Shaping a nanobody against a SnoaL-like domain

A histidine sits on a strand of the target, a SnoaL-like domain-containing protein from the Bacteroidota/Chlorobiota group. Its ring can both pack against other side chains and form hydrogen bonds, and it lies in the patch that our starting nanobody covers.

Target sequence: MNLPKVVADLVEAQNRFDSVAYANCFSETALVFDEGKTHHGRKEIEHWIADSNERYKATMKPVGFEEKETESLLKAETSGNFEGSPIVLTYHLEIVDELIQSLKITG

Starting nanobody: EVQLVESGGGLVQPGGSLTLSCAASGFTFPIDLMAWYRQAPGKKRELVAYITDEGKTNYMKSVKGRFTISRDNAKNSVYLQMNSLRAEDTAVYYCAAVEKGENDLYWGQGTLVTVSS

Predicted structure:
Amino acid sequence: MNLPKVVADLVEAQNRFDSVAYANCFSETALVFDEGKTHHGRKEIEHWIADSNERYKATMKPVGFEEKETESLLKAETSGNFEGSPIVLTYHLEIVDELIQSLKITG
Amino acid sequence: EVQLVESGGGLVQPGGSLTLSCAASGFTFPIDLMAWYRQAPGKKRELVAYITDEGKTNYMKSVKGRFTISRDNAKNSVYLQMNSLRAEDTAVYYCAAVEKGENDLYWGQGTLVTVSS
């Protein structure tokens, strides 16, 4: 599967539970929308994913990727310590200048 | 009905200043974050600055020190003071907001800023 480098790096960082590498895929002003909360900027995103990694140990297997006009959609089979695992999730990505500006995850 | 209405765009010379305003209405829950994005012709829309309901701010690198975002929670309004404007700041500027407990941004219609001699 042909993924943009930043998306491939995000998947790799997630699968290693590397919260610093994960956060470095995002721009300094990036926004993550998850579970009704907004995480703002690299520091908050790093803390969010570190906490998520500790809680869920989630890993991603990309199963589809589509670029649209205003966003990119990554579909990935996500496995982890949560009810209903594994599940295919949709990662809505806005990518600007090879960095992720925003991320929203929907099921 | 949620609405975000921008104003204050226009034509300005390099080195000049403009203040953009955005008034939000129709939200069911308190607004968590308000932001300004911009889209130049032929480019993707980019996040310029944001401000949280607690007053935390952040700016894209190219505008830091020149732009100031501020917010009036009583009026549900956000402002962008743009100083030392450059030709590369020419874009349609969009106001955006997200409610507490929600995952989606709401968008305004945009206001055009042109920086030209």

All structures and binding outcomes here are computed predictions, untested by experiment. Residues are numbered sequentially along each chain, without an antibody numbering scheme. Each round changes the current lead, the best binder so far, and is judged against it.

Round 1 makes Y50F and N58D in CDR2, the second binding loop. Binder Y50 rests against target T29, L31 and the histidine, H40, while binder N58 touches target T29 and hydrogen-bonds to the backbone of E28. The variant's predicted grip loosens sharply. No reliable pose emerges. The new aspartate may be repelled by target E28, but the two changes cannot be separated.

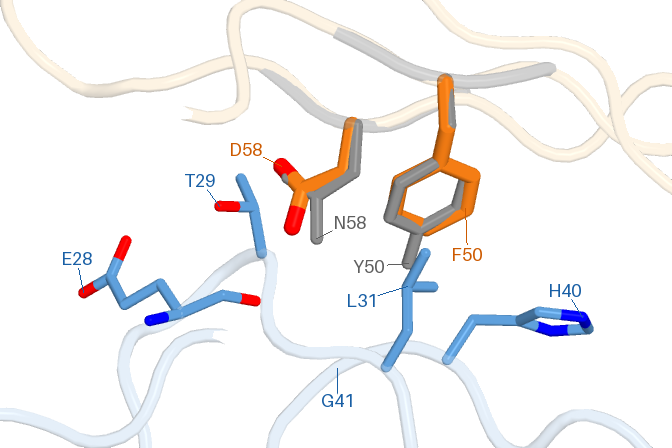
Y50F and N58D overlaid on the earlier pose, with old side chains gray, new ones orange, and target E28, T29, L31 and H40 blue. Throughout, dashed lines are the polar contacts of just the one model drawn; the description keeps to bonds found in a majority of the models.

Round 2 tries Y50S alone, replacing the ring that lies on target T29, L31 and H40. Y50S likely makes a far looser binder in the model. The complex becomes uncertain, plausibly because serine is too small to cover that patch.

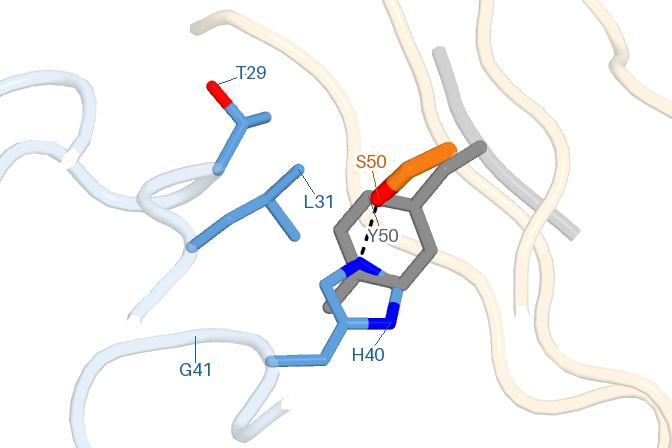
Y50S beside target T29, L31 and H40.

Round 3 pairs K56N in CDR2 with N103D in CDR3. Binder K56 forms a salt bridge with target E44; binder N103 touches target F33 and K104 and hydrogen-bonds to the backbone of G36. In this model, the pair appears to improve binding, and it becomes the current lead. N56 has no steady contact, and D103 keeps the packing without the hydrogen bond. Elsewhere, binder D32 gains a hydrogen bond to target H40, and binder Y50 one to the backbone of target G41. A negative charge near target K104 may help, though neither change is tested alone.

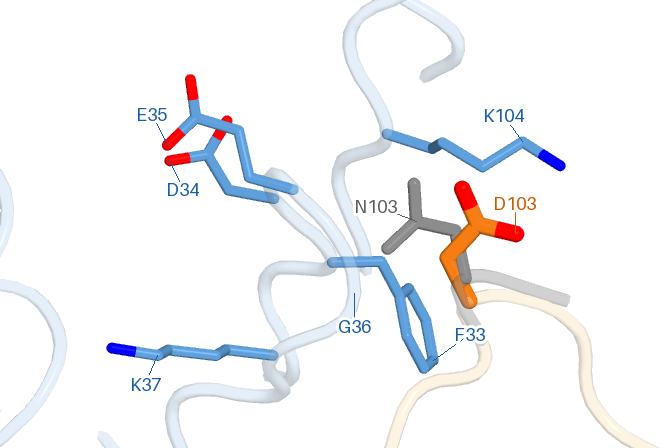
N103D beside target F33, G36 and K104.

Round 4 makes D104G and L105V in CDR3, where D104 has a salt bridge to target K104 and L105 grazes target F33. The predicted grip neither tightens nor loosens appreciably, so the current lead stays. Glycine gives up the bridge, but binder V105 and V98 settle on target F33, and binder D103 trades its contact with that ring for hydrogen bonds to target G36 and K104. Gains and losses may cancel.

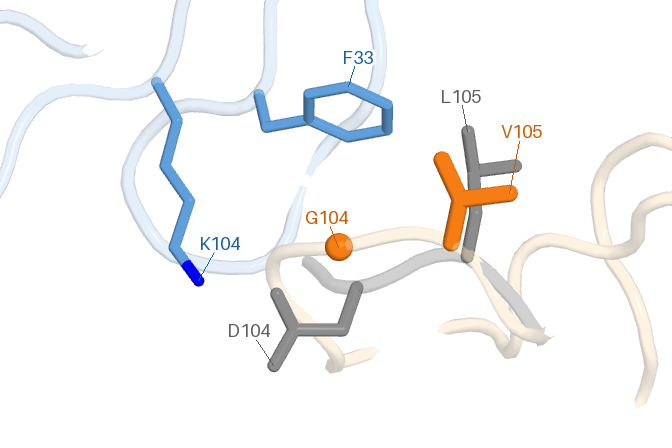
D104G and L105V beside target F33 and K104.

Round 5 combines L33Q in CDR1 with Y50R. Both old side chains lean on target H40, with Y50 also covering target T29 and L31. The pair likely makes a much looser binder, by prediction. The model finds no convincing placement, perhaps because flexible polar groups are poor substitutes for a leucine and a ring.

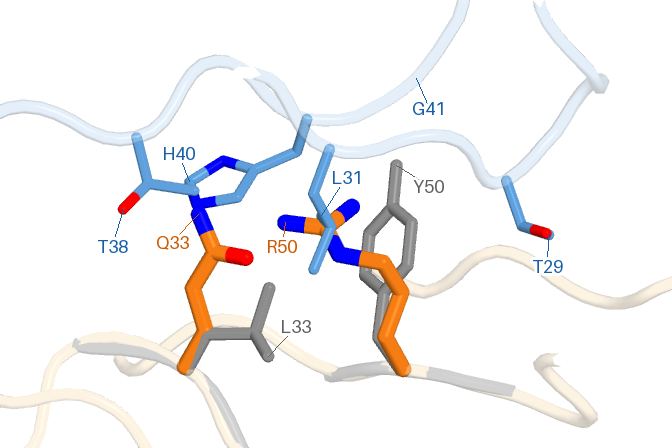
Y50R and L33Q overlaid on the earlier pose near target T29, L31 and H40.

Round 6 tries Y50K with D103N, altering the ring on target H40 and the acid against target F33 and K104. In this model, the binder appears far worse at binding. Its position is unresolved. Lysine lacks a flat packing face and asparagine lacks a negative charge, and either loss could matter.

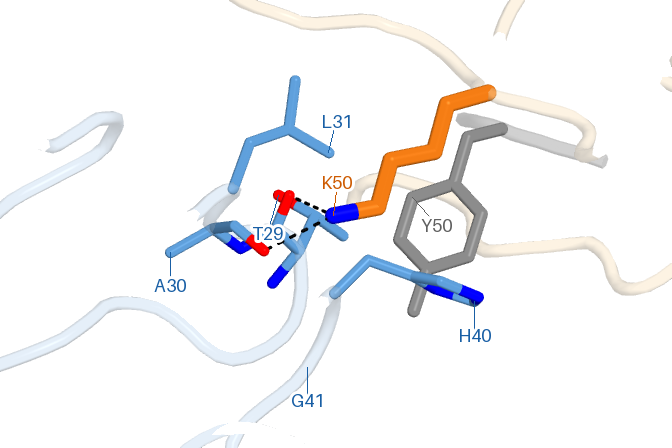
Y50K beside target T29, L31 and H40.

Round 7 makes V98L in CDR3, where valine only brushes target F33 and T38. The predicted grip tightens, and V98L joins the current lead. Leucine packs against both residues, suggesting that its extra carbon fills a gap. The binder's framework also gains contacts: K44 with target V96, and a backbone hydrogen bond from L47 to target T29.

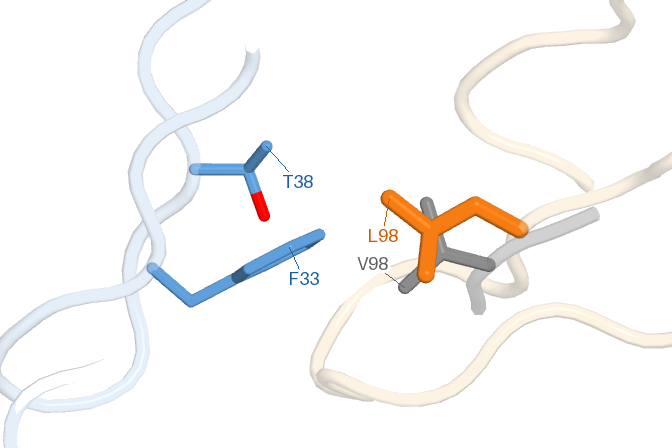
V98L beside target F33 and T38.

Round 8 brings G101Y and D103R to CDR3. Binder G101 skims target G36, while binder D103 touches target F33 and now forms a salt bridge with K104. The changes likely make a far looser binder in the model. No dependable pose remains. Arginine would set a positive charge beside the target's lysine, and tyrosine may crowd the loop.

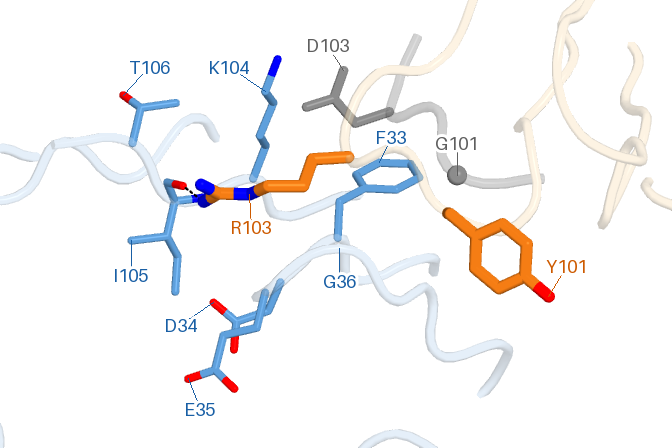
D103R and G101Y beside target F33, G36 and K104.

Round 9 tests Y59V in CDR2, at a tyrosine that scarcely reaches target E28 and T29. In this model, Y59V appears to leave binding much worse, with no settled pose. Such faint contacts do not explain the loss; the tyrosine may support the binder's own structure.

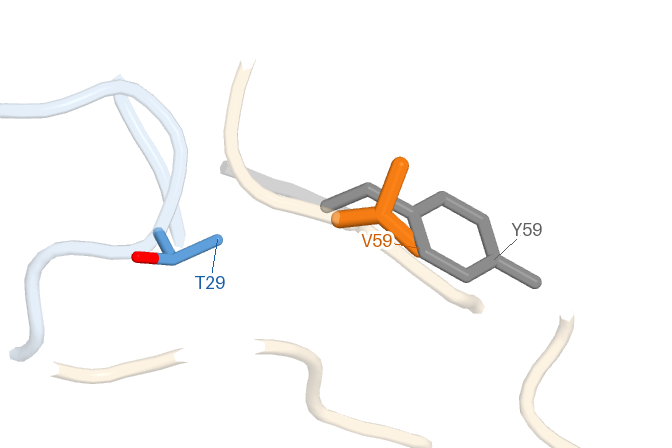
Y59V overlaid on the earlier pose near target T29.

Round 10 makes T52Q in CDR2, where threonine rests on target H40. The predicted grip stays about the same, and the change is not kept. Glutamine retains the packing and adds a hydrogen bond to H40, whose benefit may be spent on holding a longer side chain still.

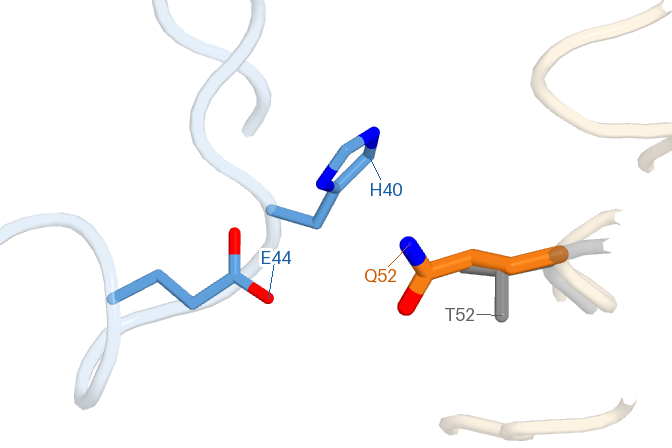
T52Q beside target H40 and E44.

Round 11 pairs Y50F with E54D in CDR2. Binder Y50 now lies on target T29 and H40 and hydrogen-bonds to the backbone of H40 and G41; binder E54 has no lasting contact. The pair likely makes a tighter binder in the model, and both changes enter the current lead. F50 loses the hydrogen bonds but packs against target T29, L31, H40 and G41, while D54 still has no steady partner. A ring without its hydroxyl may seat more snugly, although a contribution from E54D cannot be excluded.

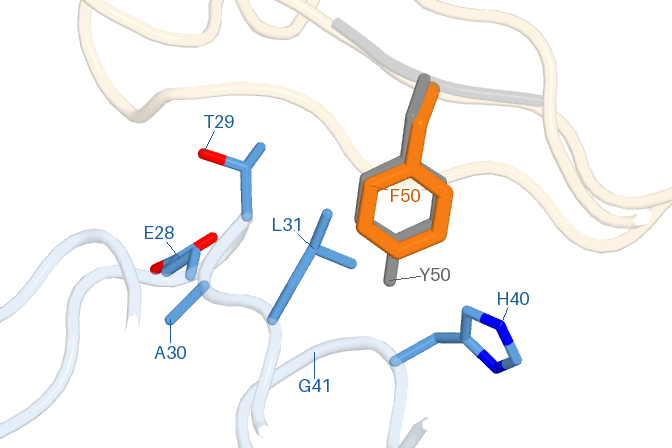
Y50F beside target T29, L31, H40 and G41.

Round 12 tries D32E in CDR1, lengthening the acid that hydrogen-bonds to target H40. In this model, the binder appears no better or worse, so D32 stays. Glutamate keeps the bond and adds packing on H40, but binder L33 loses contact with target L31, possibly an even trade.

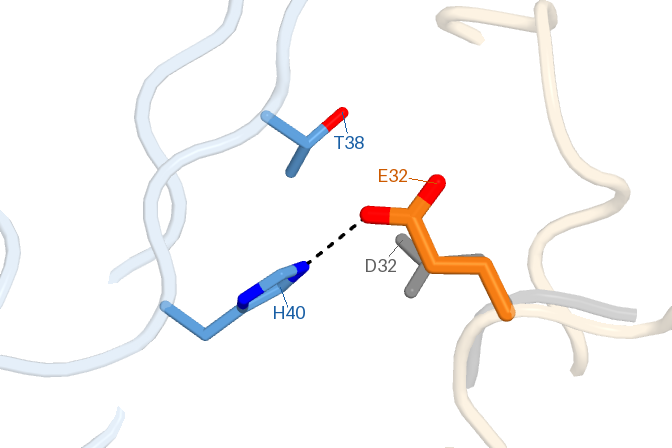
D32E beside target T38 and H40.

Round 13 makes N58Y, replacing the amide bonded to the backbone of target E28. The predicted grip loosens greatly, and the binder cannot be placed with confidence. A bulky ring probably cannot reproduce that short polar link.

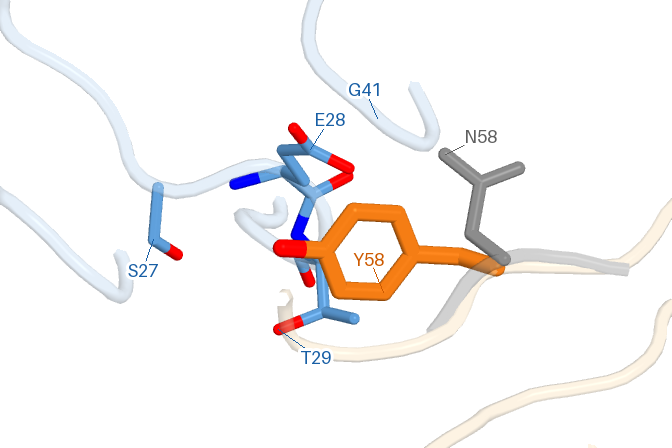
N58Y overlaid on the earlier pose near target E28 and T29.

Round 14 combines D32L and D103I, at the acids paired with target H40 and K104 respectively. Together they likely make a far looser binder, by prediction. No clear pose results. Neither hydrocarbon side chain can supply a hydrogen bond or salt bridge, which may account for the loss.

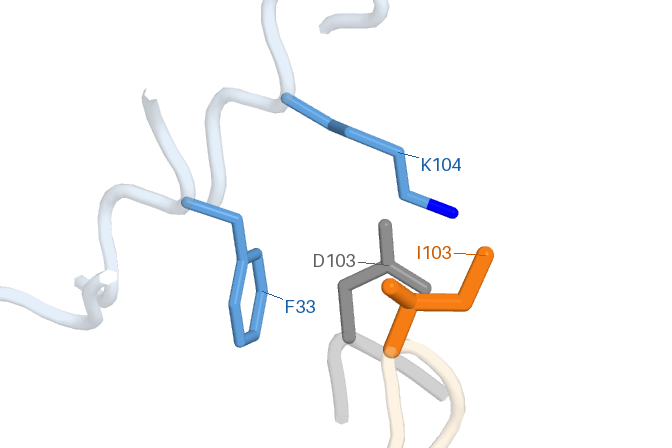
D103I overlaid on the earlier pose near target F33 and K104.

Round 15 makes Y59A and L98Y. Binder Y59 grazes target E28 and T29, and binder L98 nestles against target F33 and T38. In this model, binding appears far worse, and the arrangement is uncertain. Tyrosine may be too large at 98, but round 9 suggests that losing Y59 could be enough.

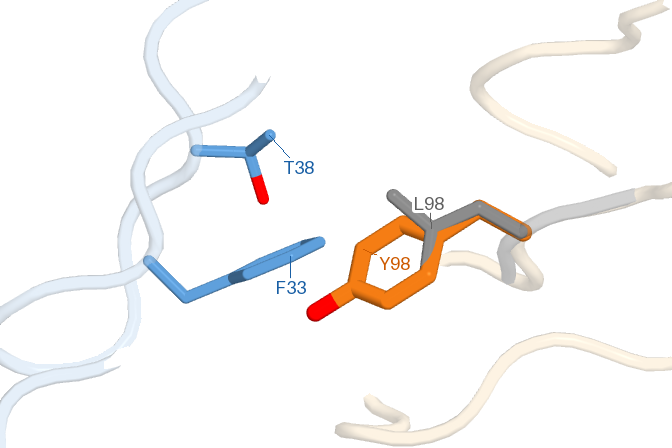
L98Y overlaid on the earlier pose near target F33 and T38.

Round 16 tries F50Y and N58D, at the ring covering target T29, L31, H40 and G41 and the amide bonded to target E28. The predicted grip loosens. Y50 regains its hydrogen bonds to the target backbone but stops packing on L31 and G41, and D58 loses the bond to target E28. Both designs carrying D58 fare poorly, which fits charge repulsion without isolating it.

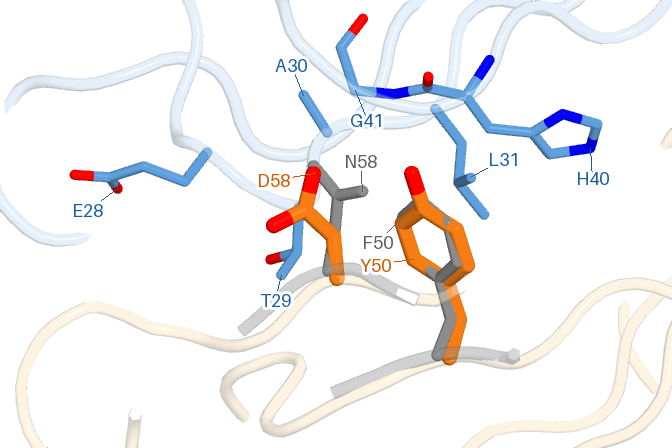
F50Y and N58D beside target E28, T29, L31, H40 and G41.

Round 17 pairs L33M with F50L. Both old residues touch target L31, and F50 also meets target T29, H40 and G41. The pair likely makes a much looser binder in the model, with no trustworthy pose. Both replacements are hydrophobic, so shape probably matters as well as greasiness.

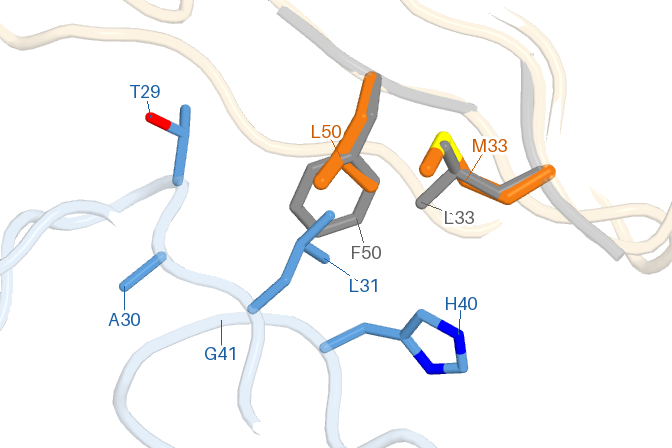
F50L and L33M overlaid on the earlier pose near target T29, L31 and H40.

Round 18 makes D32T and T52L around target H40, which hydrogen-bonds with binder D32 and leans on binder T52. In this model, the changes appear to leave binding far worse. The pose is undetermined. Threonine may miss the hydrogen bond, or leucine may crowd the histidine.

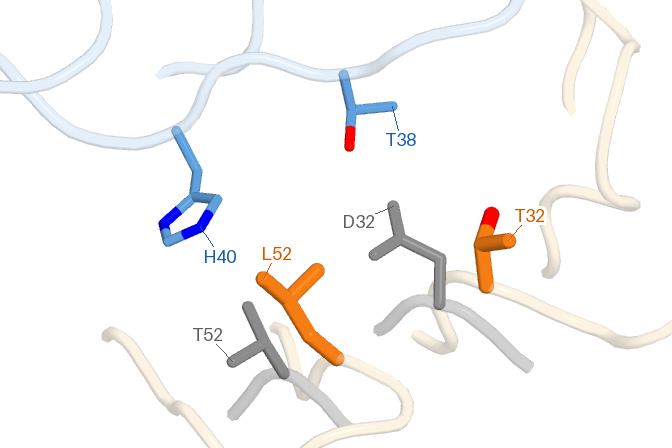
T52L and D32T beside target T38 and H40.

Round 19 tests F50Q alone, exchanging the ring on target T29, L31, H40 and G41 for an amide. The predicted grip loosens drastically, leaving no credible pose. As with serine, the missing aromatic face is the likely cause.

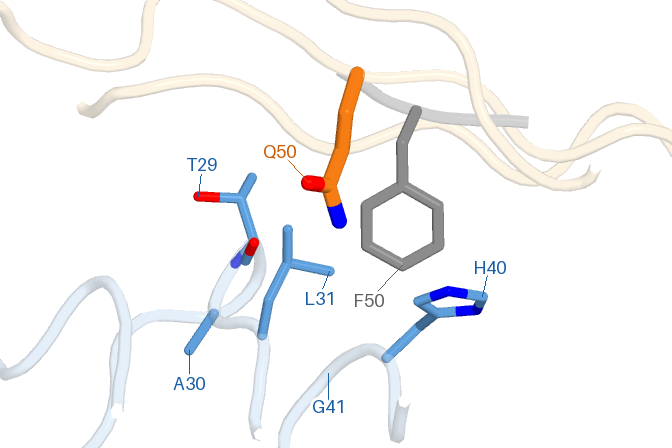
F50Q beside target T29, L31, H40 and G41.

The best design is the lead from round 11, carrying Y50F, E54D, K56N, V98L and N103D. It is predicted to bind far better than the start, with a confidently modelled interface.

Final nanobody: EVQLVESGGGLVQPGGSLTLSCAASGFTFPIDLMAWYRQAPGKKRELVAFITDDGNTNYMKSVKGRFTISRDNAKNSVYLQMNSLRAEDTAVYYCAALEKGEDDLYWGQGTLVTVSS

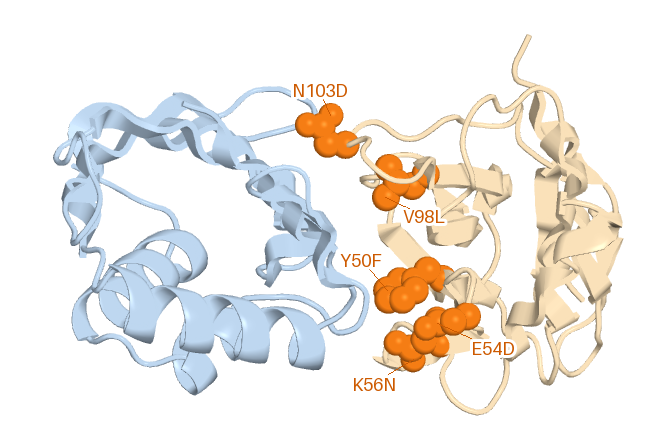
The final complex, with the target pale blue, the binder pale orange and side chains that differ from the start as orange spheres.

For this target, the predictions favor an aromatic ring at binder position 50, preferably phenylalanine, over target T29, L31, H40 and G41. They favor leucine at 98 against target F33 and T38, and aspartate at 103 beside target K104, though 103 is only ever changed alongside another position. Target H40 accepts either acid at binder 32 and either threonine or glutamine at binder 52. Binder N58, bonded to the backbone of target E28, is worth keeping, as are binder Y59 and, less certainly, L33. Framework residues K44, R45 and L47 hydrogen-bond to target I95, Q101 and T29 between them, but go untested.

The predictions argue against non-aromatic residues at 50, a bulky ring or probably an acid at 58, and small residues at 59. Paired changes also caution against a positive charge at 103 or stripping the acids from 32 and 103. An added hydrogen bond alone does not guarantee tighter predicted binding.